Mutating a nanobody against the DNA/RNA-binding protein Alba

The binder covers a largely helical surface of Alba, a DNA/RNA-binding protein from Nitrososphaerota, where hydrophobic side chains lie among small polar ones and an arginine. The binder is a nanobody of 114 residues, numbered sequentially along its chain, as is the target. All structures and binding changes here are computed, and none is confirmed by measurement.

Target sequence: MTSENSNKSNITEERNIIFIGTKPIMSYVSATLTQLSTRPSITIKARGKRITQAVDVSQMIVKRMDTVGYVISDVRISSDSLTSQDGKQRNVSNMEIDITKE

Starting design: QVQLVESGGGLVQAGGSLRLSCAASGSTSGFYFEGWYRQAPGKQRELVAAIVLLGFTLYADSVKGRFTLSRDNAKNTVYLQMNSLKPEDTAVYYCNVLGEDDYWGQGTQVTVSS

Computed backbone of the complex, before any changes:
Amino acid sequence: MTSENSNKSNITEERNIIFIGTKPIMSYVSATLTQLSTRPSITIKARGKRITQAVDVSQMIVKRMDTVGYVISDVRISSDSLTSQDGKQRNVSNMEIDITKE
Amino acid sequence: QVQLVESGGGLVQAGGSLRLSCAASGSTSGFYFEGWYRQAPGKQRELVAAIVLLGFTLYADSVKGRFTLSRDNAKNTVYLQMNSLKPEDTAVYYCNVLGEDDYWGQGTQVTVSS
């Protein structure tokens, strides 16, 4: 008797991800706060020059909510090679910042 | 531009209650975070209670079960009901609203005597 086999899933992502793009910084702060209202953690991702904004968003949240248990729990950096429209390989920096309720 | 008007602070005996109000006026749509911080002498400012958009409410552990945060949407006013007050609740209480910018009230003193 094996009841565990009915729980198969191709995707087991337990965190929500906010990608930093071209919207005003407060839009990302709002989206992150909204996700934290229903989830214990969230990941903020950014590429290239958007990395500064990812740090800013994370700090605006953690500094206001650190005394109720919200912390930056991990920071991951990497670099990808991407092929541009002109066919050239370009390196792009990536950053992921996890905010977690302890 | 947003203006915040705080009221309801004062002196109260331990075990008593107070209700703080923070009325917002001006460009009051799009608030993402509305809440109360407090700062006691010699201590860092700490979050007491907040409402996140969608109605998720956060409380500091030290006030859970005693304080209740609520919102009157028609008046753009946030209330902090403080029951079973203790001397350690003595502090200046600051209303804070995050919208297109970060807005702070001037602060209201709450003093709880034994």
């Amino acid at each position: 008797m094996t009841s565990e086999n009915s729980n198969k899933s191709n995707i087991t992502e337990e965190r929500n991800i906010i990608f930093i793009g071209t919207k005003p910084i407060m839009s990302y702060v709002s989206a992150t706060l909204t996700q934290l209202s229903t989830r214990p953690s969230i990941t903020i991702k950014a590429r290239g020059k958007r990395i500064t904004q990812a740090v800013d968003v994370s700090q605006m949240i953690v500094k206001r909510m650190d005394t109720v248990g919200y912390v930056i729990s991990d920071v991951r950096i990497s670099s990808d090679s991407l092929t541009s429209q002109d066919g050239k390989q370009r390196n792009v920096s990536n950053m992921e910042i996890d905010i977690t309720k302890e | 531009q947003v203006q915040l008007v705080e009221s309801g602070g004062g002196l109260v005996q331990a075990g008593g209650s107070l209700r703080l109000s923070c009325a917002a006026s001006g460009s009051t749509s799009g608030f993402y975070f509305e809440g109360w911080y407090r700062q006691a002498p010699g201590k860092q400012r700490e979050l007491v209670a907040a409402i996140v958009l969608l109605g998720f409410t956060l409380y500091a552990d030290s006030v859970k079960g005693r304080f209740t945060l609520s919102r009157d949407n028609a008046k753009n006013t946030v209330y902090l009901q403080m029951n079973s007050l203790k001397p350690e609740d003595t502090a200046v209480y600051y209303c804070n609203v995050l919208g297109e910018d970060d807005y702070w009230g001037q602060g209201t003193q709450v003093t709880v005597s034994s």

At the start, CDR1 rests on target M26, S30, R64 and M65, and CDR2 on target L33, S37, M65 and Y70. CDR3 meets target M26 and R64, while the framework reaches target R64, T67 and V68. Each trial mutates the working design, meaning the best so far.

1. Y32→W/L98→P/E100→F. Binder Y32 in CDR1 touches target M26 and S30; in CDR3, L98 touches target M26 and R64, and E100 grazes M26. With these mutations in place, predicted binding falls, and the starting design stays. The variant has no reliable docked position. Proline may distort CDR3, or the larger rings may crowd the surface.

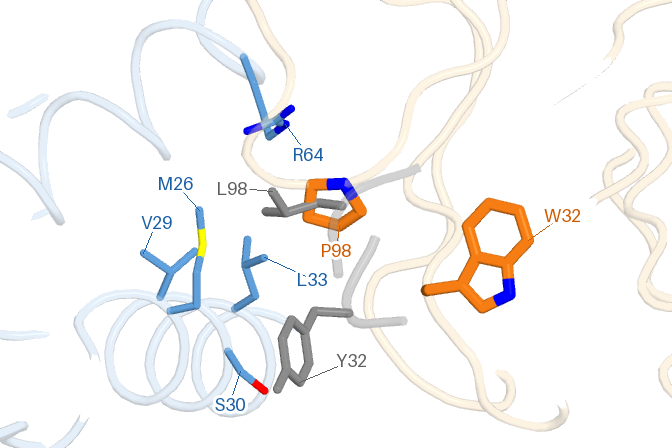
L98→P and Y32→W overlaid on the earlier pose, with old side chains gray, new ones orange and target M26, S30 and R64 blue. These views use one predicted model apiece and draw its polar contacts as dashes; the text goes by what most predictions agree on, which may be fewer bonds.

2. Y59→V/D102→E. Binder Y59 in CDR2 brushes target V68, and D102 in CDR3 forms a salt bridge with target R64. Benchmarked against the working design, the variant ranks lower for predicted binding and is dropped. Its placement is uncertain. Glutamate keeps the charge but is longer, so the bridge may depend on reach, although Y59→V could also be responsible.

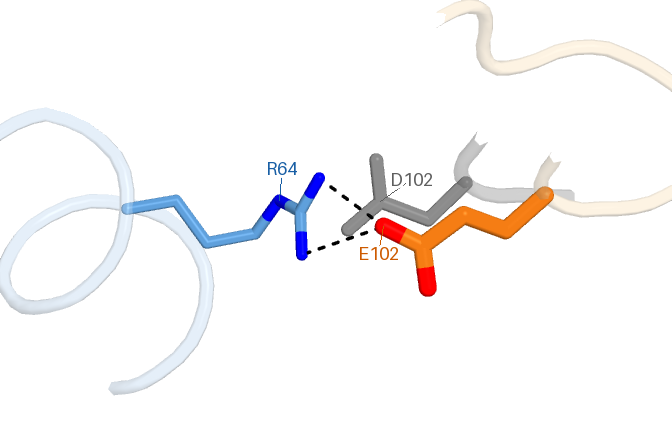
D102→E beside target R64.

3. V52→F/F56→K/L98→I. In CDR2, V52 lies against target L33 and F56 against target S37; binder L98 contacts target M26 and R64. This set is predicted to favor binding and enters the working design. Binder F52 spans target L33 and S37, K56 keeps the S37 contact, and I98 shifts to L33. Binder F33 trades target R64 for L33, and L58 loses target Y70. The binder's G99 backbone gains a hydrogen bond to target S30, and D102 reaches target M26. Fuller burial of hydrophobic target L33 plausibly explains the gain.

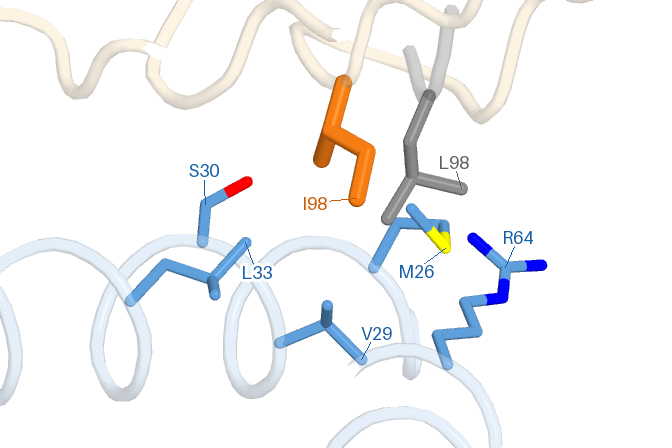
L98→I among target M26, V29, S30, L33 and R64.

4. F52→L/L54→G/I98→L. Binder F52 covers target L33 and S37, L54 in CDR2 skims target T38, and I98 touches L33. With these in place, modelled binding stays about level, and the working design stands. Binder L52 retains only target S37, and L98 returns to target M26. New hydrogen bonds link CDR2 to target L36 and S37, while binder G99 loses its bond to target S30. Gains and losses may cancel.

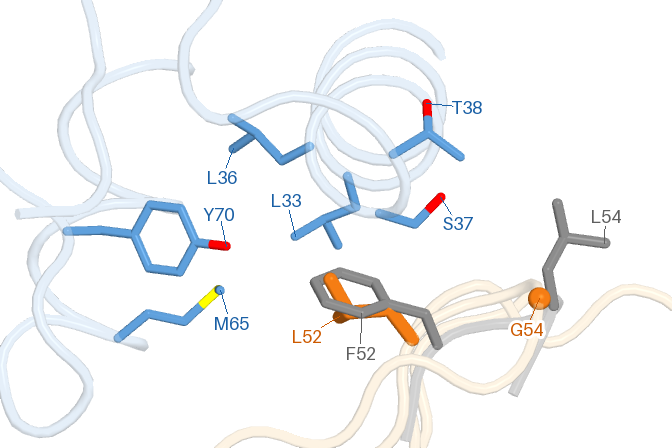
F52→L and L54→G near target L33, L36, S37 and T38.

5. Y32→N/D102→Q. Binder Y32 rests on target S30, while D102 touches target M26 and pairs with R64. Against the working design, the variant ranks far lower for predicted binding and is discarded. No dependable complex emerges. Neutral glutamine cannot form the salt bridge, a likely cost, though losing the tyrosine ring may contribute.

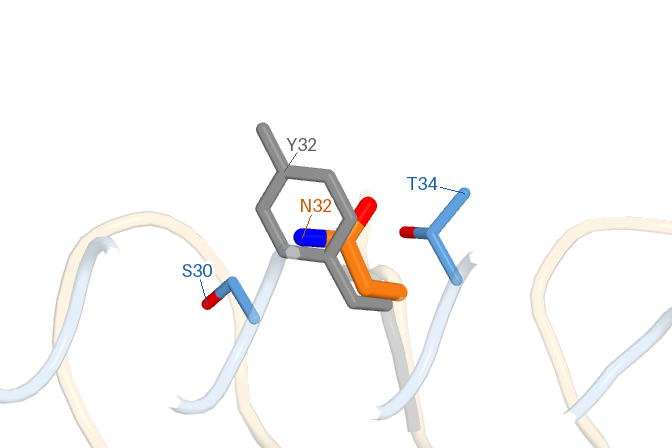
Y32→N overlaid on the earlier pose, beside target S30 and T34.

6. Y32→H/L53→I. Binder Y32 contacts target S30, and L53 in CDR2 has no lasting partner. The pair favors binding in the prediction and is carried forward. Binder H32 keeps target S30 and adds a hydrogen bond to T34, which I53 just reaches; binder L58 regains target Y70. Histidine's compact polar ring seems suited to these hydroxyl-bearing helix residues, but its share of the gain is not isolated.

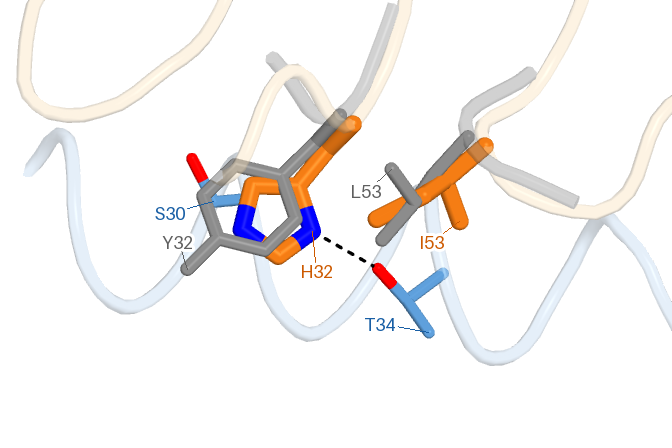
Y32→H and L53→I facing target S30 and T34.

7. L58→F/G99→E. Binder L58 in CDR2 sits against target V68, Y70 and K101, and the G99 backbone bonds to target S30. With both mutations, predicted binding falls steeply, so neither is kept. The binder cannot be placed with confidence. Phenylalanine may be too bulky here, or a side chain at 99 may prevent the close backbone approach that glycine allows.

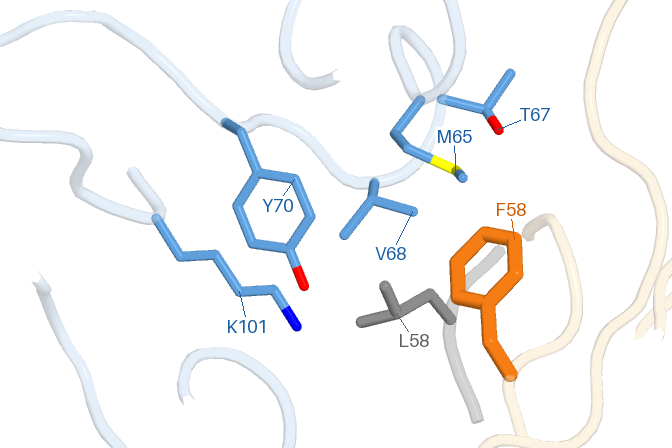
L58→F near target V68, Y70 and K101.

8. F52→Y/D102→V. Binder F52 lies across target L33, S37 and M65, and D102 engages target M26 and R64. Compared with the working design, the variant ranks much lower for computed binding and is set aside. Its contacts cannot be assigned reliably. Valine removes the charge facing the arginine, and tyrosine may push a hydroxyl into a mostly nonpolar patch.

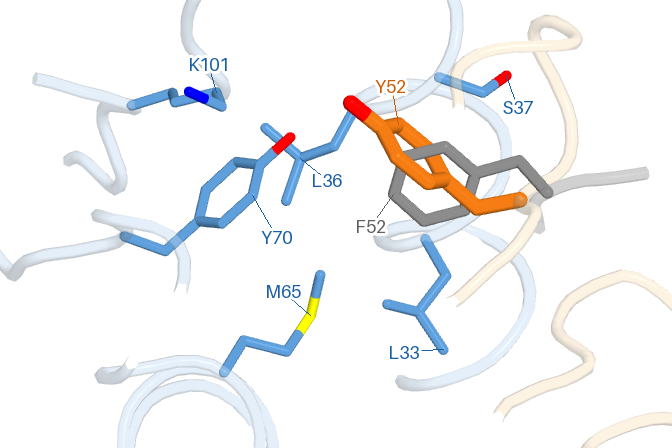
F52→Y overlaid on the earlier pose, among target L33, L36, S37, M65 and Y70.

9. D101→H/D102→R. In CDR3, D101 grazes target M26, while D102 touches it and bridges to target R64. These mutations are predicted to strongly disfavor binding and are not retained. No convincing arrangement results. Removing two negative charges and setting an arginine opposite target R64 probably turns attraction into repulsion.

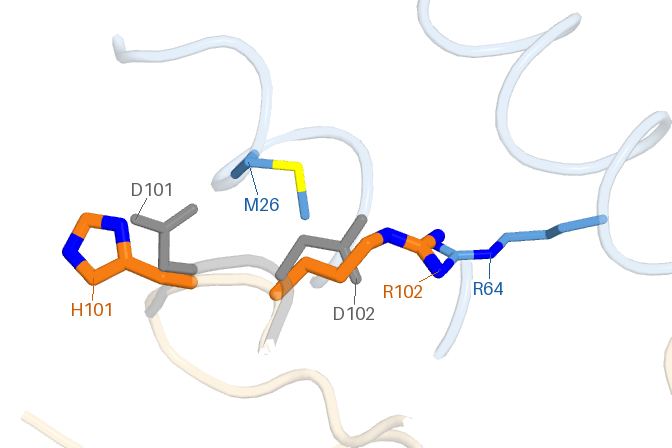
D101→H and D102→R overlaid on the earlier pose, by target M26 and R64.

10. L58→G/E100→D/D101→G. Binder L58 touches target V68, Y70 and K101; E100 and D101 only brush target M26. With all three in place, expected binding is roughly unchanged, and the working design stays. Binder G58 scarcely reaches target V68, and framework Y37 loses its hydrogen bond to the target R64 backbone. However, binder F52, L54 and K56 gain contacts with target Y70, T38 and L36 respectively, which may compensate.

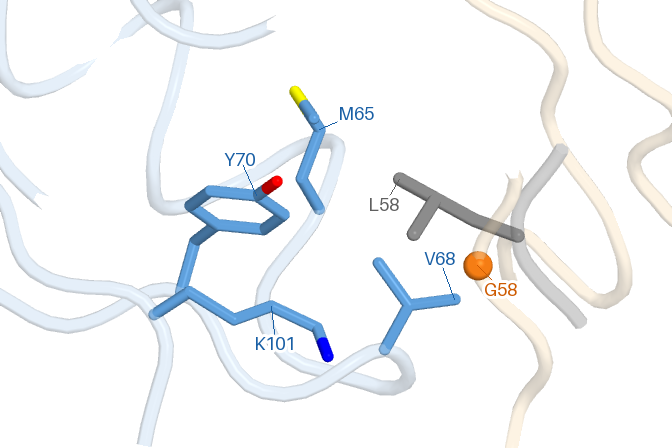
L58→G beside target M65, V68, Y70 and K101.

11. L58→I/I98→Y. Binder L58 meets target V68, Y70 and K101, and I98 now nestles among target V29, L33 and R64. Benchmarked against the working design, the variant ranks far lower for predicted binding and is rejected. Binder I58 holds only target V68, Y98 adds target M26, and Y37 loses its backbone partner at target R64. The contacts do not readily explain so large a drop; the tyrosine may fit poorly despite touching more.

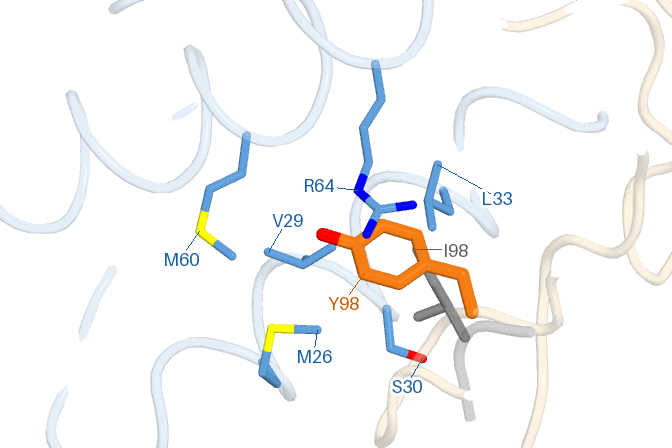
I98→Y among target M26, V29, L33 and R64.

12. F33→L. Binder F33 in CDR1 presses on target L33 and M65. The mutation has an essentially neutral influence on predicted binding and is not adopted. Leucine keeps both contacts, though binder Y37 loses its hydrogen bond and K56 leaves target S37. Hydrophobic character appears to matter more here than an aromatic ring.

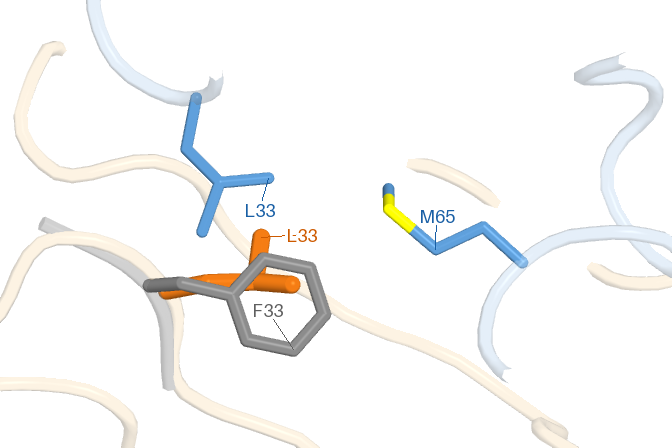
Binder F33→L against target L33 and M65.

13. F52→M/Y59→N/N96→S. Binder F52 covers target L33, S37 and M65, Y59 skims target V68, and N96 in CDR3 hydrogen-bonds to target R64. With these in place, computed binding drops sharply, and the variant is abandoned. Its docking is unresolved. Serine may be too short to reach the arginine, and flexible methionine may fill the hydrophobic patch less firmly.

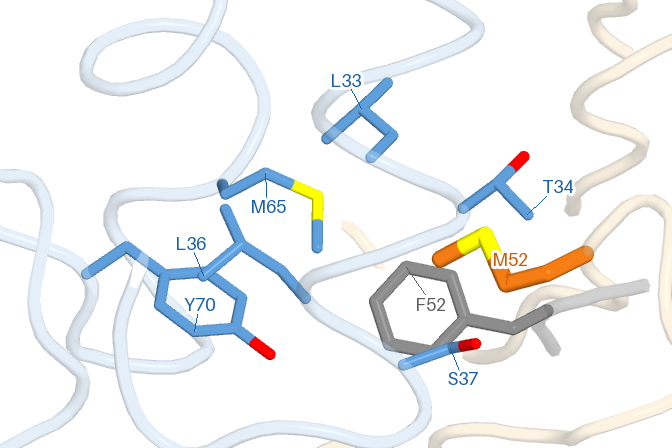
F52→M near target L33, S37, M65 and Y70.

14. F52→V/I53→L/Y59→E. Binder F52 contacts target L33, S37 and M65, while I53 and Y59 lightly touch target T34 and V68 respectively. Set against the working design, the variant ranks much lower for modelled binding and is dropped. No trustworthy placement is found. Valine probably leaves the patch underfilled, though the other mutations may share the cost.

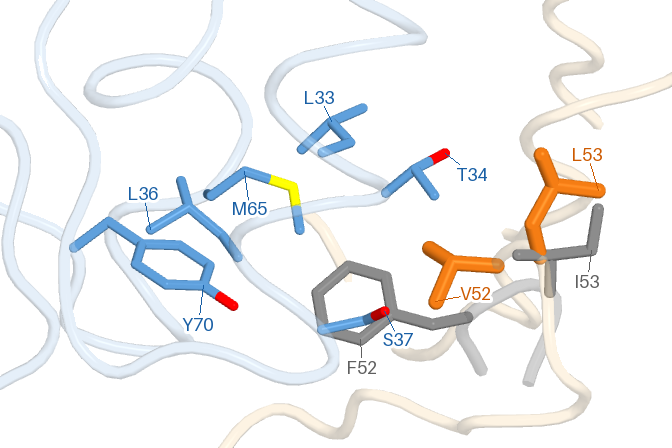
F52→V and I53→L near target L33, T34, S37 and M65.

15. F33→D/N96→E/D102→S. Binder F33 rests on target L33 and M65; N96 and D102 both hold target R64, and D102 also touches target M26. The combination is expected to heavily disfavor binding and is discarded. The complex is too uncertain to read. A charge against hydrophobic residues and loss of the existing salt bridge are both plausible penalties.

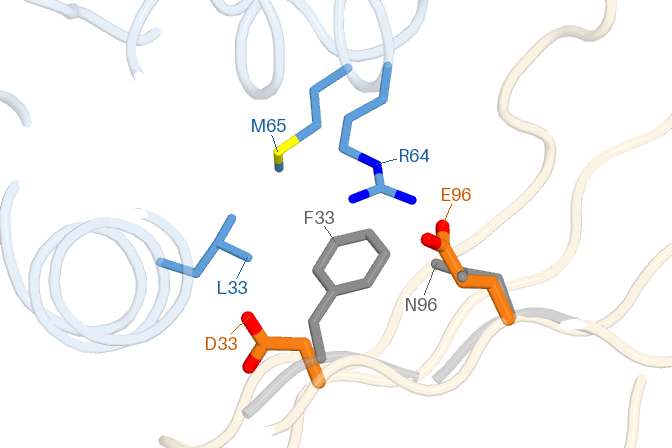
Binder F33→D and N96→E overlaid on the earlier pose, with target L33, R64 and M65.

16. L58→V. Binder L58 leans on target V68, Y70 and K101. With valine in place, predicted binding rises, and this becomes the working design. Binder V58 keeps target V68 and K101, while F52 takes over target Y70. Binder I53 settles onto target T34, and K56 hydrogen-bonds to the target L36 backbone. A shorter side chain may let CDR2 seat more closely while preserving packing that glycine gives up.

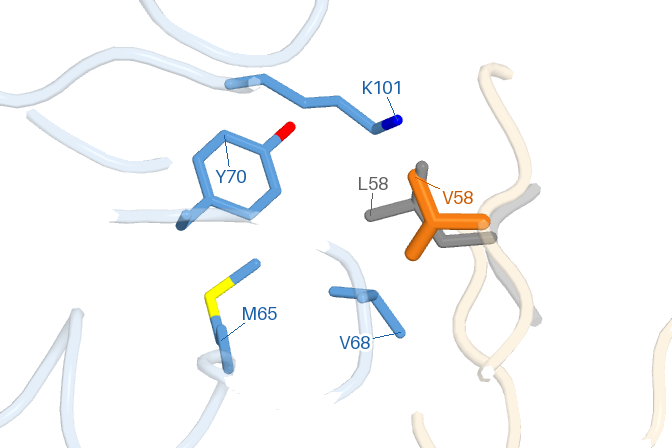
L58→V beside target M65, V68, Y70 and K101.

17. L54→G/Y59→D. Binder L54 now rests on target T38, and Y59 grazes target T67 and V68. Compared with the working design, the variant ranks higher for predicted binding and replaces it. Binder G54 has no stable contact, and D59 remains peripheral. Framework E46 gains target T67, while binder K56 loses a hydrogen bond to target Y70. These contacts do not clearly account for the improvement.

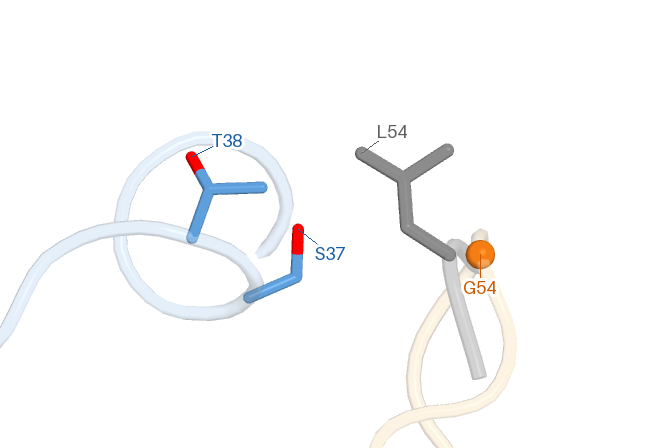
L54→G near target S37 and T38.

18. F33→L/D101→K/D102→N. Binder F33 touches target L33 and M65, D101 brushes target M26, and D102 engages target M26 and R64. Together the mutations strongly disfavor binding in the prediction and are not kept. The binder shifts: its new leucine holds only target L33, its residues 101 and 102 lose steady contact, and framework contacts with target R64 and T67 are lost. Since F33→L alone is neutral in trial 12, the charge changes are the likelier cause.

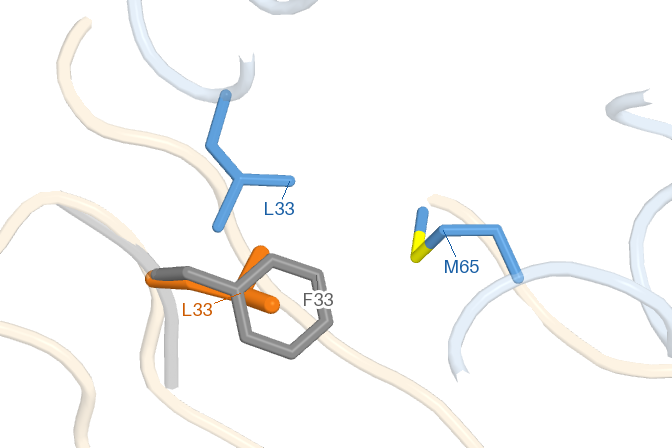
Binder F33→L with target L33 and M65.

The best design is that of trial 17, carrying Y32→H/V52→F/L53→I/L54→G/F56→K/L58→V/Y59→D/L98→I. Its predicted binding is far better than the starting design's, and its interface is modelled with confidence.

Final design: QVQLVESGGGLVQAGGSLRLSCAASGSTSGFHFEGWYRQAPGKQRELVAAIFIGGKTVDADSVKGRFTLSRDNAKNTVYLQMNSLKPEDTAVYYCNVIGEDDYWGQGTQVTVSS

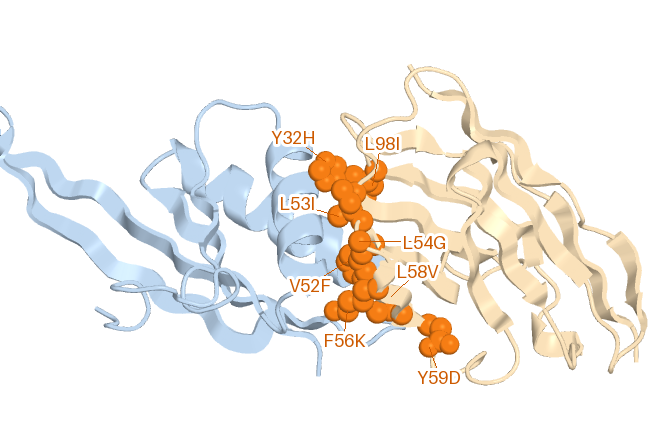
The whole final complex, with the target pale blue, the binder pale orange and side chains that differ from the start as orange spheres.

The predictions favor a binder that covers target L33 and M65 with hydrophobic side chains. Phenylalanine at binder 52 spans both and extends to target L36, S37 and Y70. It is supported by phenylalanine or leucine at binder 33 and isoleucine at 98. At binder 58, valine is preferred to leucine against target V68 and K101, the only gain traced to a single mutation.

Around this core, the favored design makes hydrogen bonds from binder H32 to target T34, from K56 to the target L36 backbone, and from the G99 backbone to target S30. It keeps aspartate at binder 102 opposite target R64: every variant replacing it ranks lower, though each also carries other mutations. The framework takes part too, with Y37 and W104 against target R64, and E46, L47 and A60 at target T67. Binder 54 and 59 appear not to need large side chains.

The predictions argue against losing or reversing the negative charge near target R64. More tentatively, because these mutations come in groups, they disfavor charge at binder 33, valine, methionine or tyrosine at 52, phenylalanine or isoleucine at 58, proline or tyrosine at 98, and replacement of N96 or G99.